Scientist: The target is a C-GCAxxG-C-C family protein from Methanomassiliicoccales.

Target sequence: MLSEKDVDRLFDMGFDCSQIVFGEFAERFGLKKEDAYRIAGCFGIGMAQDGVCGAVSGGMMALGLAFGNDAPGDLSKKDALFKMRDELVKEFKIRNADVNCPELLGQKIYTLEDLMLTRPTGIYKDCPKYCIDVIEIVEKMLH

Starting nanobody sequence: DVQLVESGGGLVQPGGSLRLSCAASESLFGIWLMAWYRQGPGEQRELVAVIALDGTAVYADSVKGRFTISRDNAKNMVYLLMSNLRPEDTAVYYCNRIEDGPWGQGTQVTVSS

Predicted complex (target, then binder):
Amino acid sequence: MLSEKDVDRLFDMGFDCSQIVFGEFAERFGLKKEDAYRIAGCFGIGMAQDGVCGAVSGGMMALGLAFGNDAPGDLSKKDALFKMRDELVKEFKIRNADVNCPELLGQKIYTLEDLMLTRPTGIYKDCPKYCIDVIEIVEKMLH
Amino acid sequence: DVQLVESGGGLVQPGGSLRLSCAASESLFGIWLMAWYRQGPGEQRELVAVIALDGTAVYADSVKGRFTISRDNAKNMVYLLMSNLRPEDTAVYYCNRIEDGPWGQGTQVTVSS
Repeated sequence: MLSEKDVDRLFDMGFDCSQIVFGEFAERFGLKKEDAYRIAGCFGIGMAQDGVCGAVSGGMMALGLAFGNDAPGDLSKKDALFKMRDELVKEFKIRNADVNCPELLGQKIYTLEDLMLTRPTGIYKDCPKYCIDVIEIVEKMLH
Repeated sequence: DVQLVESGGGLVQPGGSLRLSCAASESLFGIWLMAWYRQGPGEQRELVAVIALDGTAVYADSVKGRFTISRDNAKNMVYLLMSNLRPEDTAVYYCNRIEDGPWGQGTQVTVSS
């Protein structure tokens, strides 16, 4: 499993939390890691809309890939998926108190310039932890 | 870890110019964002400028229009061209990929009135 240092290295390479988390699960469920990165690419930094932490959205994509309903009318599978999503959010909040990016960072981030100016300032210091937390929570659900 | 060596500092009069250099021990092609920071006497280290791999750069308001960050990825070098220097620019200047270190020794810039 990735360490926090491994996650920091991926951040240095230009990946965000959603790509890192989703990419860890992709190949187990038949999706190439590169395709997972492309799919997850716009979901980091609260989707630039003060939204959910990219680590959490990456985890939700992993749950969808692993367990999501993919046939018309498969409502029991959809219900099970929503329960897993809700459990992910619940467990993340226990560890980290919130799921929304501005609450976790203490700052609203909208543009690439905002990200470039803030990324070196230390407000993202816990983002590797958030990625690891989500990976651990999802791993537990797979077991 | 990336090892970083800053150089090019010195004593300069107000209105003068200096070019700082930062030599990295690893390939800069694998590092999306590089930054220059500074720390004045008794102050916290503050961000000065950031440059992305493709050359897109952003600056702190206090240096905008006077400083230019650049990077030479093939030579593993990051530069800071400082123009129209002011006494308040006096600081130890550091480069890094992230604020949490490790940090180099830095290079002292002193703007003497």

Colleague: The structures and the effect of every sequence change are computed by a predictive model, not measured.

Scientist: Numbering each chain sequentially, the first candidate is G30M in the binder's CDR1, where glycine only grazes the target's Asp12 and Met13. Is that bad news for binding?

Colleague: Neither good nor bad, as predicted. Met30 rests against the target's Met13, but that contact brings no clear benefit, so the starting design remains the incumbent.

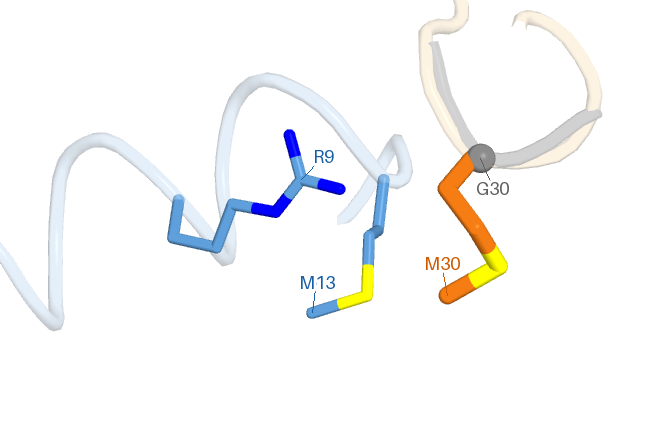
G30M near the target's Arg9 and Met13, with the old side chain gray, the new one orange and target residues blue. In every panel, a dashed line is a polar contact in that particular model; only those that persist from model to model count as bonds in the text.

Scientist: The binder's Leu33, also in CDR1, lies against the target's Met116 and Arg119. What happens if we go with L33P?

Colleague: Predicted binding gets far weaker, and no reliable pose emerges. Proline probably loses leucine's reach and may distort the backbone.

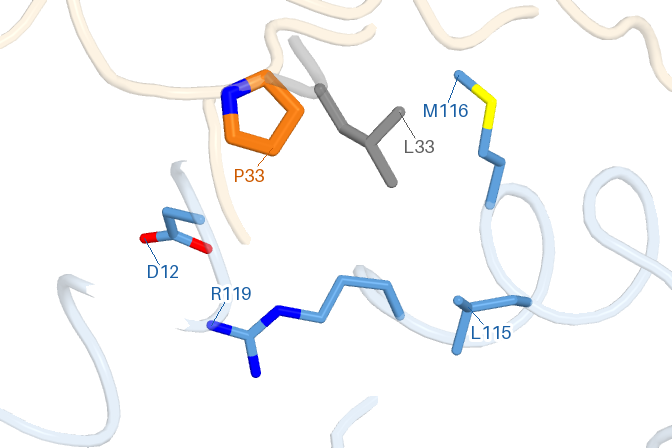
L33P with the target's Asp12, Leu115, Met116 and Arg119.

Scientist: Now G30M together with R97K. In CDR3, Arg97 forms a salt bridge with the target's Asp12. Does the pair impair binding?

Colleague: No, it improves predicted binding and becomes the incumbent. Lys97 keeps the bridge, and both Met30 and the binder's Trp32 now touch the target's Met13. Since G30M alone is neutral, lysine seems to make the difference, though it may need Met30 alongside.

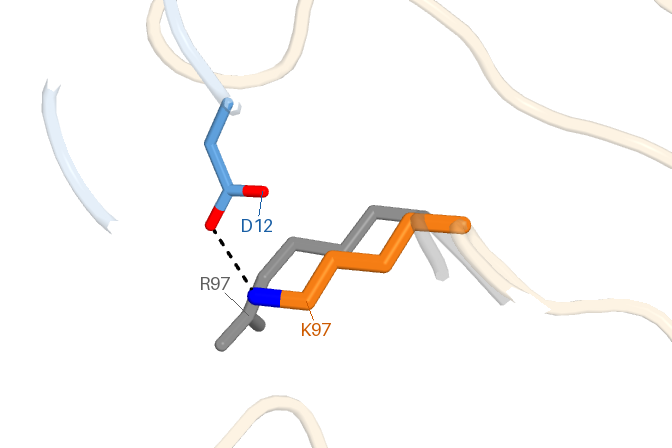
R97K with the target's Asp12.

Scientist: Which direction does affinity move with M30R, replacing the methionine that leans on the target's Met13?

Colleague: Downward, in the prediction. Arg30 merely brushes Asp12 and Met13. A charged side chain is probably a poorer neighbor for the target's nonpolar methionine, so Met30 stays.

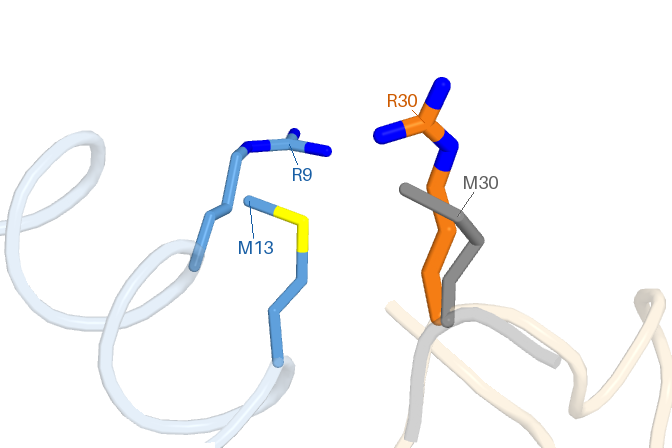
M30R with the target's Arg9 and Met13.

Scientist: In CDR2, Val50 sits against the target's Met116 and Pro120, while Ile51 hardly reaches Met116. Quick check on V50W with I51Y: gain, loss, or wash?

Colleague: A large predicted loss, with no dependable pose. The aromatic rings may crowd the interface or disturb the loop, but neither substitution can be blamed individually.

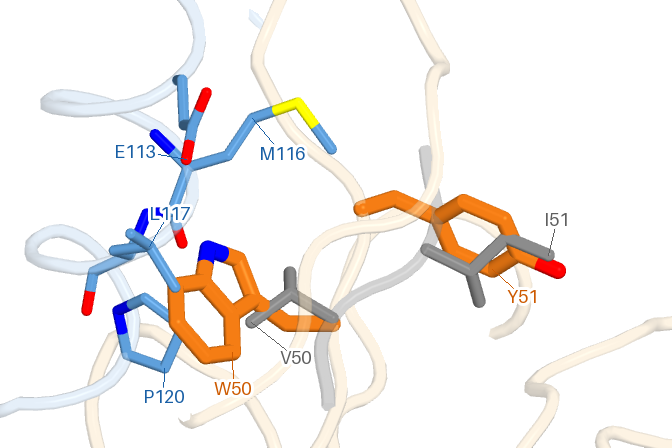
V50W and I51Y laid onto the earlier design's pose, with the target's Glu113, Met116, Leu117 and Pro120.

Scientist: Back to Leu33 and its contacts with the target's Met116 and Arg119. Is L33Q bad news?

Colleague: Yes, predicted binding falls. Gln33 hydrogen-bonds to Arg119 but gives up Met116. Elsewhere, the binder's Asp1 gains a salt bridge to the target's Lys5, and Ile98 settles against Arg119 and Pro120. However, Trp32 leaves Met13, Ala35 leaves Pro120, and Tyr37 loses its hydrogen bond to the Pro120 backbone. The new contacts apparently cannot replace leucine's nonpolar fit.

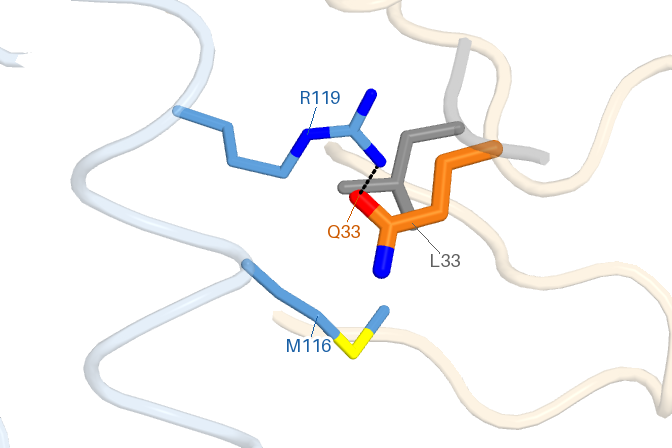
L33Q with the target's Met116 and Arg119.

Scientist: Ala57 in CDR2 only skims the target's Met116. What happens with A57I?

Colleague: Binding is expected to weaken. Isoleucine makes the same marginal contact, so the contacts don't explain the decline.

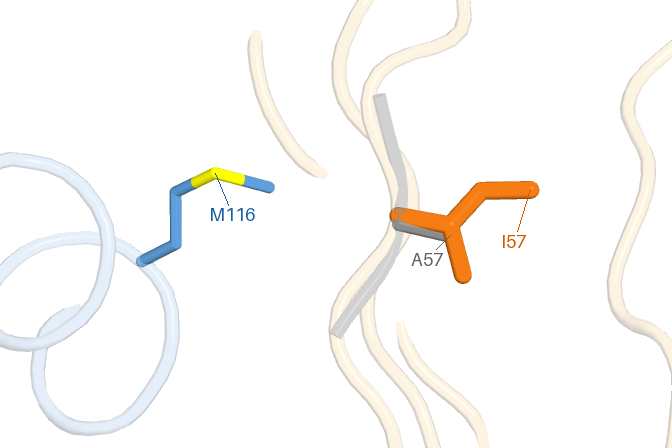
A57I with the target's Met116.

Scientist: Does L33A, shortening the side chain that meets the target's Met116 and Arg119, impair binding?

Colleague: Yes, predicted binding is severely impaired, and the model cannot place the binder with confidence. A methyl group is probably too short to fill leucine's space.

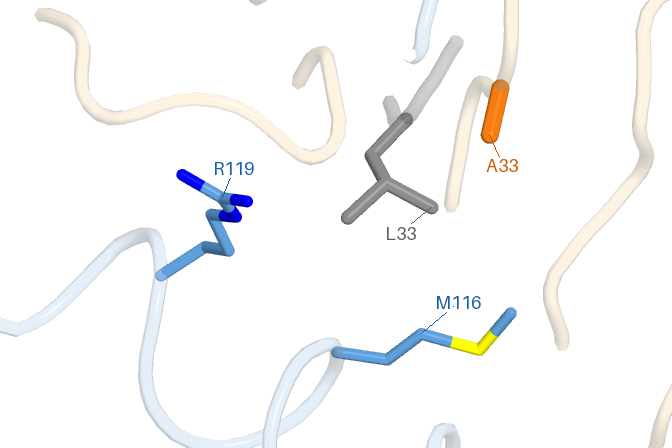
L33A with the target's Met116 and Arg119.

Scientist: Trp32 in CDR1 covers the target's Met13, Gly14, Leu112 and Leu115, and its backbone hydrogen-bonds to that of Asp12. Which way does affinity move with W32L?

Colleague: The model has it going down. Leu32 retains the backbone bond and Gly14 but loses Met13, Leu112 and Leu115. The broad indole ring seems to span a patch that leucine cannot.

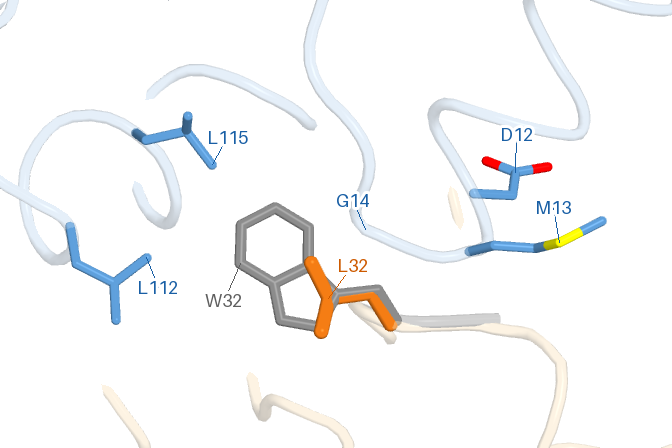
W32L with the target's Asp12, Met13, Gly14, Leu112 and Leu115.

Scientist: L33F puts an aromatic ring where leucine meets the target's Met116 and Arg119. Gain, loss, or wash?

Colleague: A heavy predicted loss, without a trustworthy pose. Phenylalanine is nonpolar too, so the site appears to select for size and shape as well.

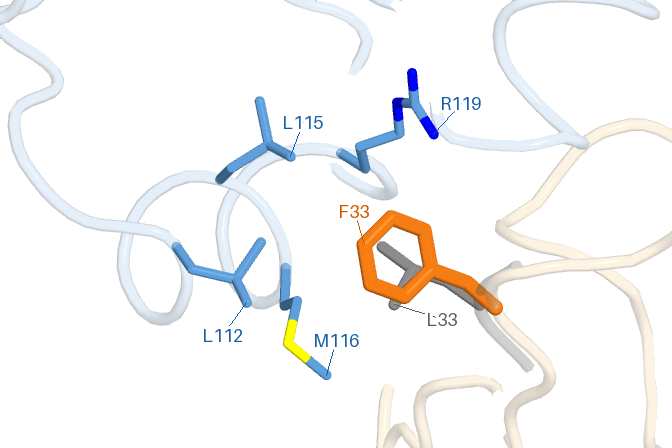
L33F with the target's Leu112, Leu115, Met116 and Arg119.

Scientist: Ile98 in CDR3 makes only glancing contact with the target's Arg119 and Pro120. Is I98N bad news?

Colleague: No, the prediction is good news, and this becomes the incumbent. Asn98 nestles against Pro120. Its unbranched beta carbon may let the loop sit closer, and no new hydrogen bond to the target appears.

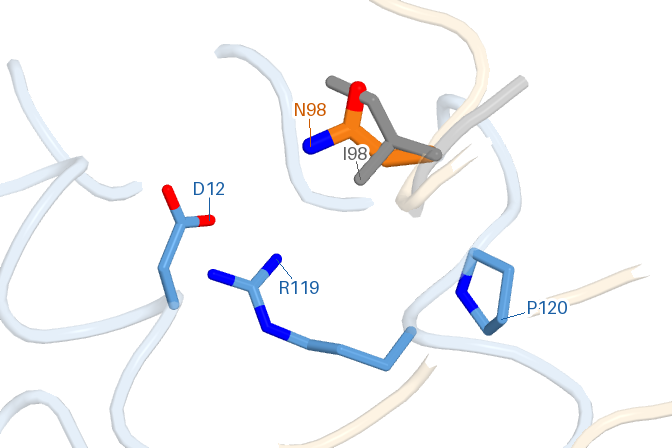
I98N with the target's Asp12, Arg119 and Pro120.

Scientist: What happens with L33K, again replacing the leucine against the target's Met116 and Arg119?

Colleague: Modelled binding becomes much weaker, and no convincing pose is found. A positive charge probably sits badly beside both a nonpolar methionine and a positive arginine. Leu33 stays.

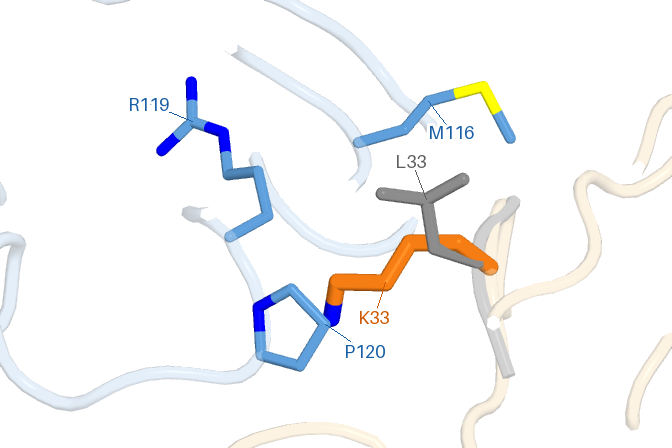
L33K with the target's Met116, Arg119 and Pro120.

Scientist: Thr56 in CDR2 rests on the target's Met116. Does T56R impair binding?

Colleague: No, predicted binding is left intact. Arg56 also touches Met116, perhaps through its hydrocarbon stem with the charge facing solvent. Without a gain, the incumbent keeps threonine.

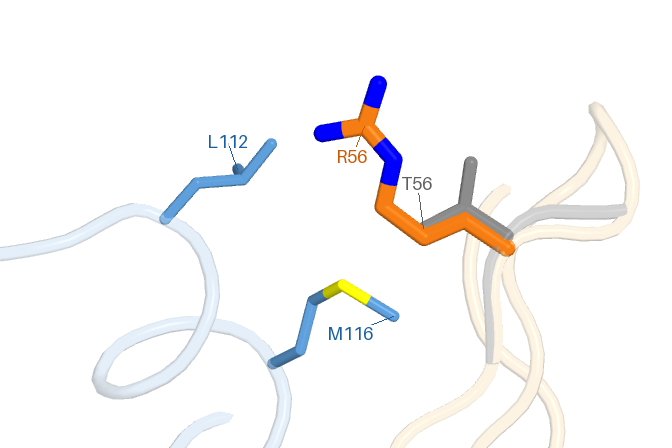
T56R with the target's Leu112 and Met116.

Scientist: Val58 in CDR2 contacts the target's Glu113, Met116 and Leu117. Where does affinity go with V58A?

Colleague: It is predicted to stay about where it is. Ala58 holds only Leu117, while the binder's Val50 also picks up Leu117, which may compensate. Val58 is retained.

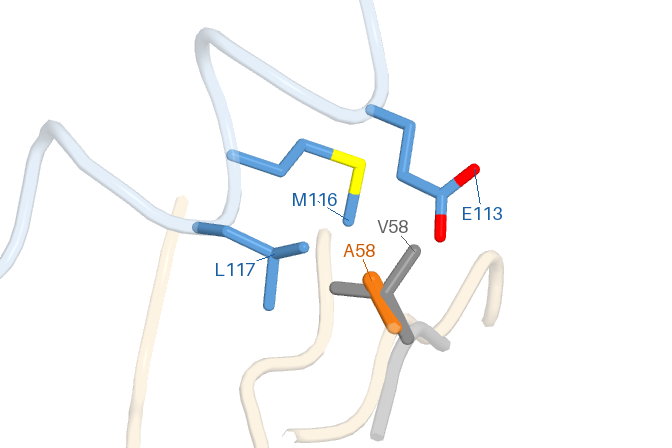
V58A with the target's Glu113, Met116 and Leu117.

Scientist: K97N replaces the lysine that pairs with the target's Asp12. Gain, loss, or wash?

Colleague: A predicted loss. Asn97 scarcely reaches Asp12 or Pro120, and the salt bridge is gone. The binder's Leu47 and Asn98 also slip off Pro120, although Val50 gains Leu117. Asparagine likely lacks the length and charge that lysine and arginine share, so Lys97 remains.

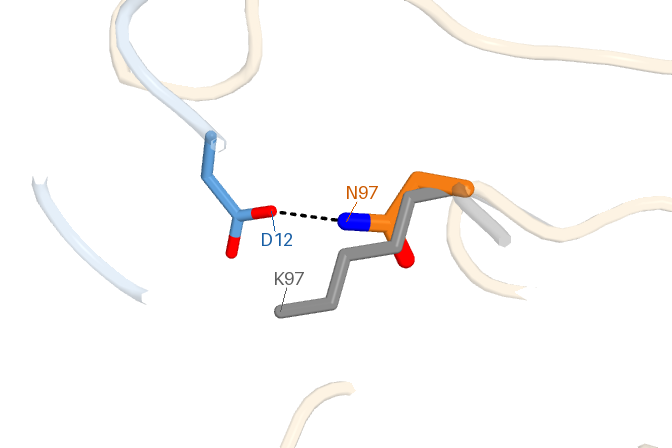
K97N with the target's Asp12.

Scientist: Phe29 in CDR1 has no persistent contact with the target. Is F29L bad news?

Colleague: No, predicted binding improves, making this the incumbent. Leu29 has no lasting target contact either, so the contacts offer no explanation. An indirect effect on the shape of CDR1 is possible.

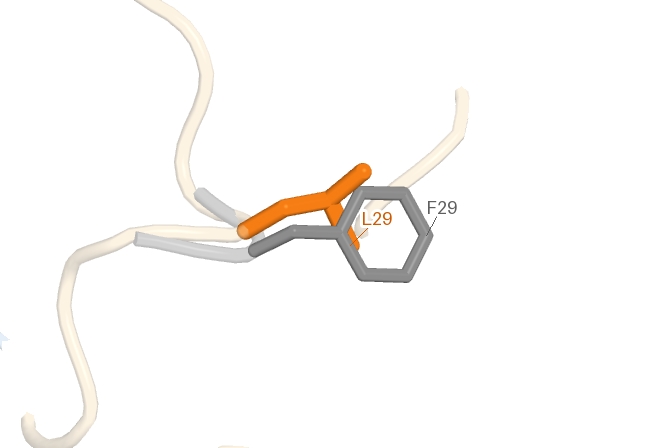
F29L, with no target residue close enough to be drawn.

Scientist: Which design comes out best overall?

Colleague: The one carrying F29L, G30M, R97K and I98N. Its predicted binding is far better than the starting design's, though the modelled interface is only moderately certain.

Final sequence: DVQLVESGGGLVQPGGSLRLSCAASESLLMIWLMAWYRQGPGEQRELVAVIALDGTAVYADSVKGRFTISRDNAKNMVYLLMSNLRPEDTAVYYCNKNEDGPWGQGTQVTVSS

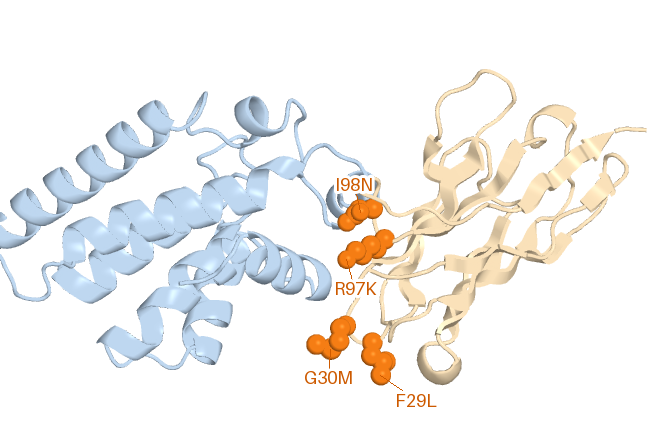
The final complex, with the target pale blue, the binder pale orange and the side chains that differ from the start as orange spheres.

Scientist: So what does this target want from a binder?

Colleague: The predictions favor closely fitted nonpolar side chains alongside a salt bridge. In the binder's CDR1, they favor leucine at 33 against the target's Met116 and Arg119, and a broad tryptophan at 32 across Met13, Gly14, Leu112 and Leu115. Methionine suits position 30 better than arginine does, and leucine is preferred at 29 for reasons that remain unclear.

In CDR3, they favor a long positive side chain at 97 facing the target's Asp12, with lysine ahead of arginine when Met30 is present, and asparagine at 98 beside Pro120. That target proline is also surrounded by the binder's Ala35, Leu47 and Val50, while Tyr37 and Glu99 hydrogen-bond to its backbone, though none of these is tested alone. Positions 56 and 58 look more forgiving, accepting arginine and alanine respectively.

The predictions argue against shrinking Trp32, removing the charge at 97, placing isoleucine at 57, or adding large aromatics at 50 and 51 together. Above all, they argue against replacing Leu33, where smaller, aromatic, polar and charged side chains all fare worse.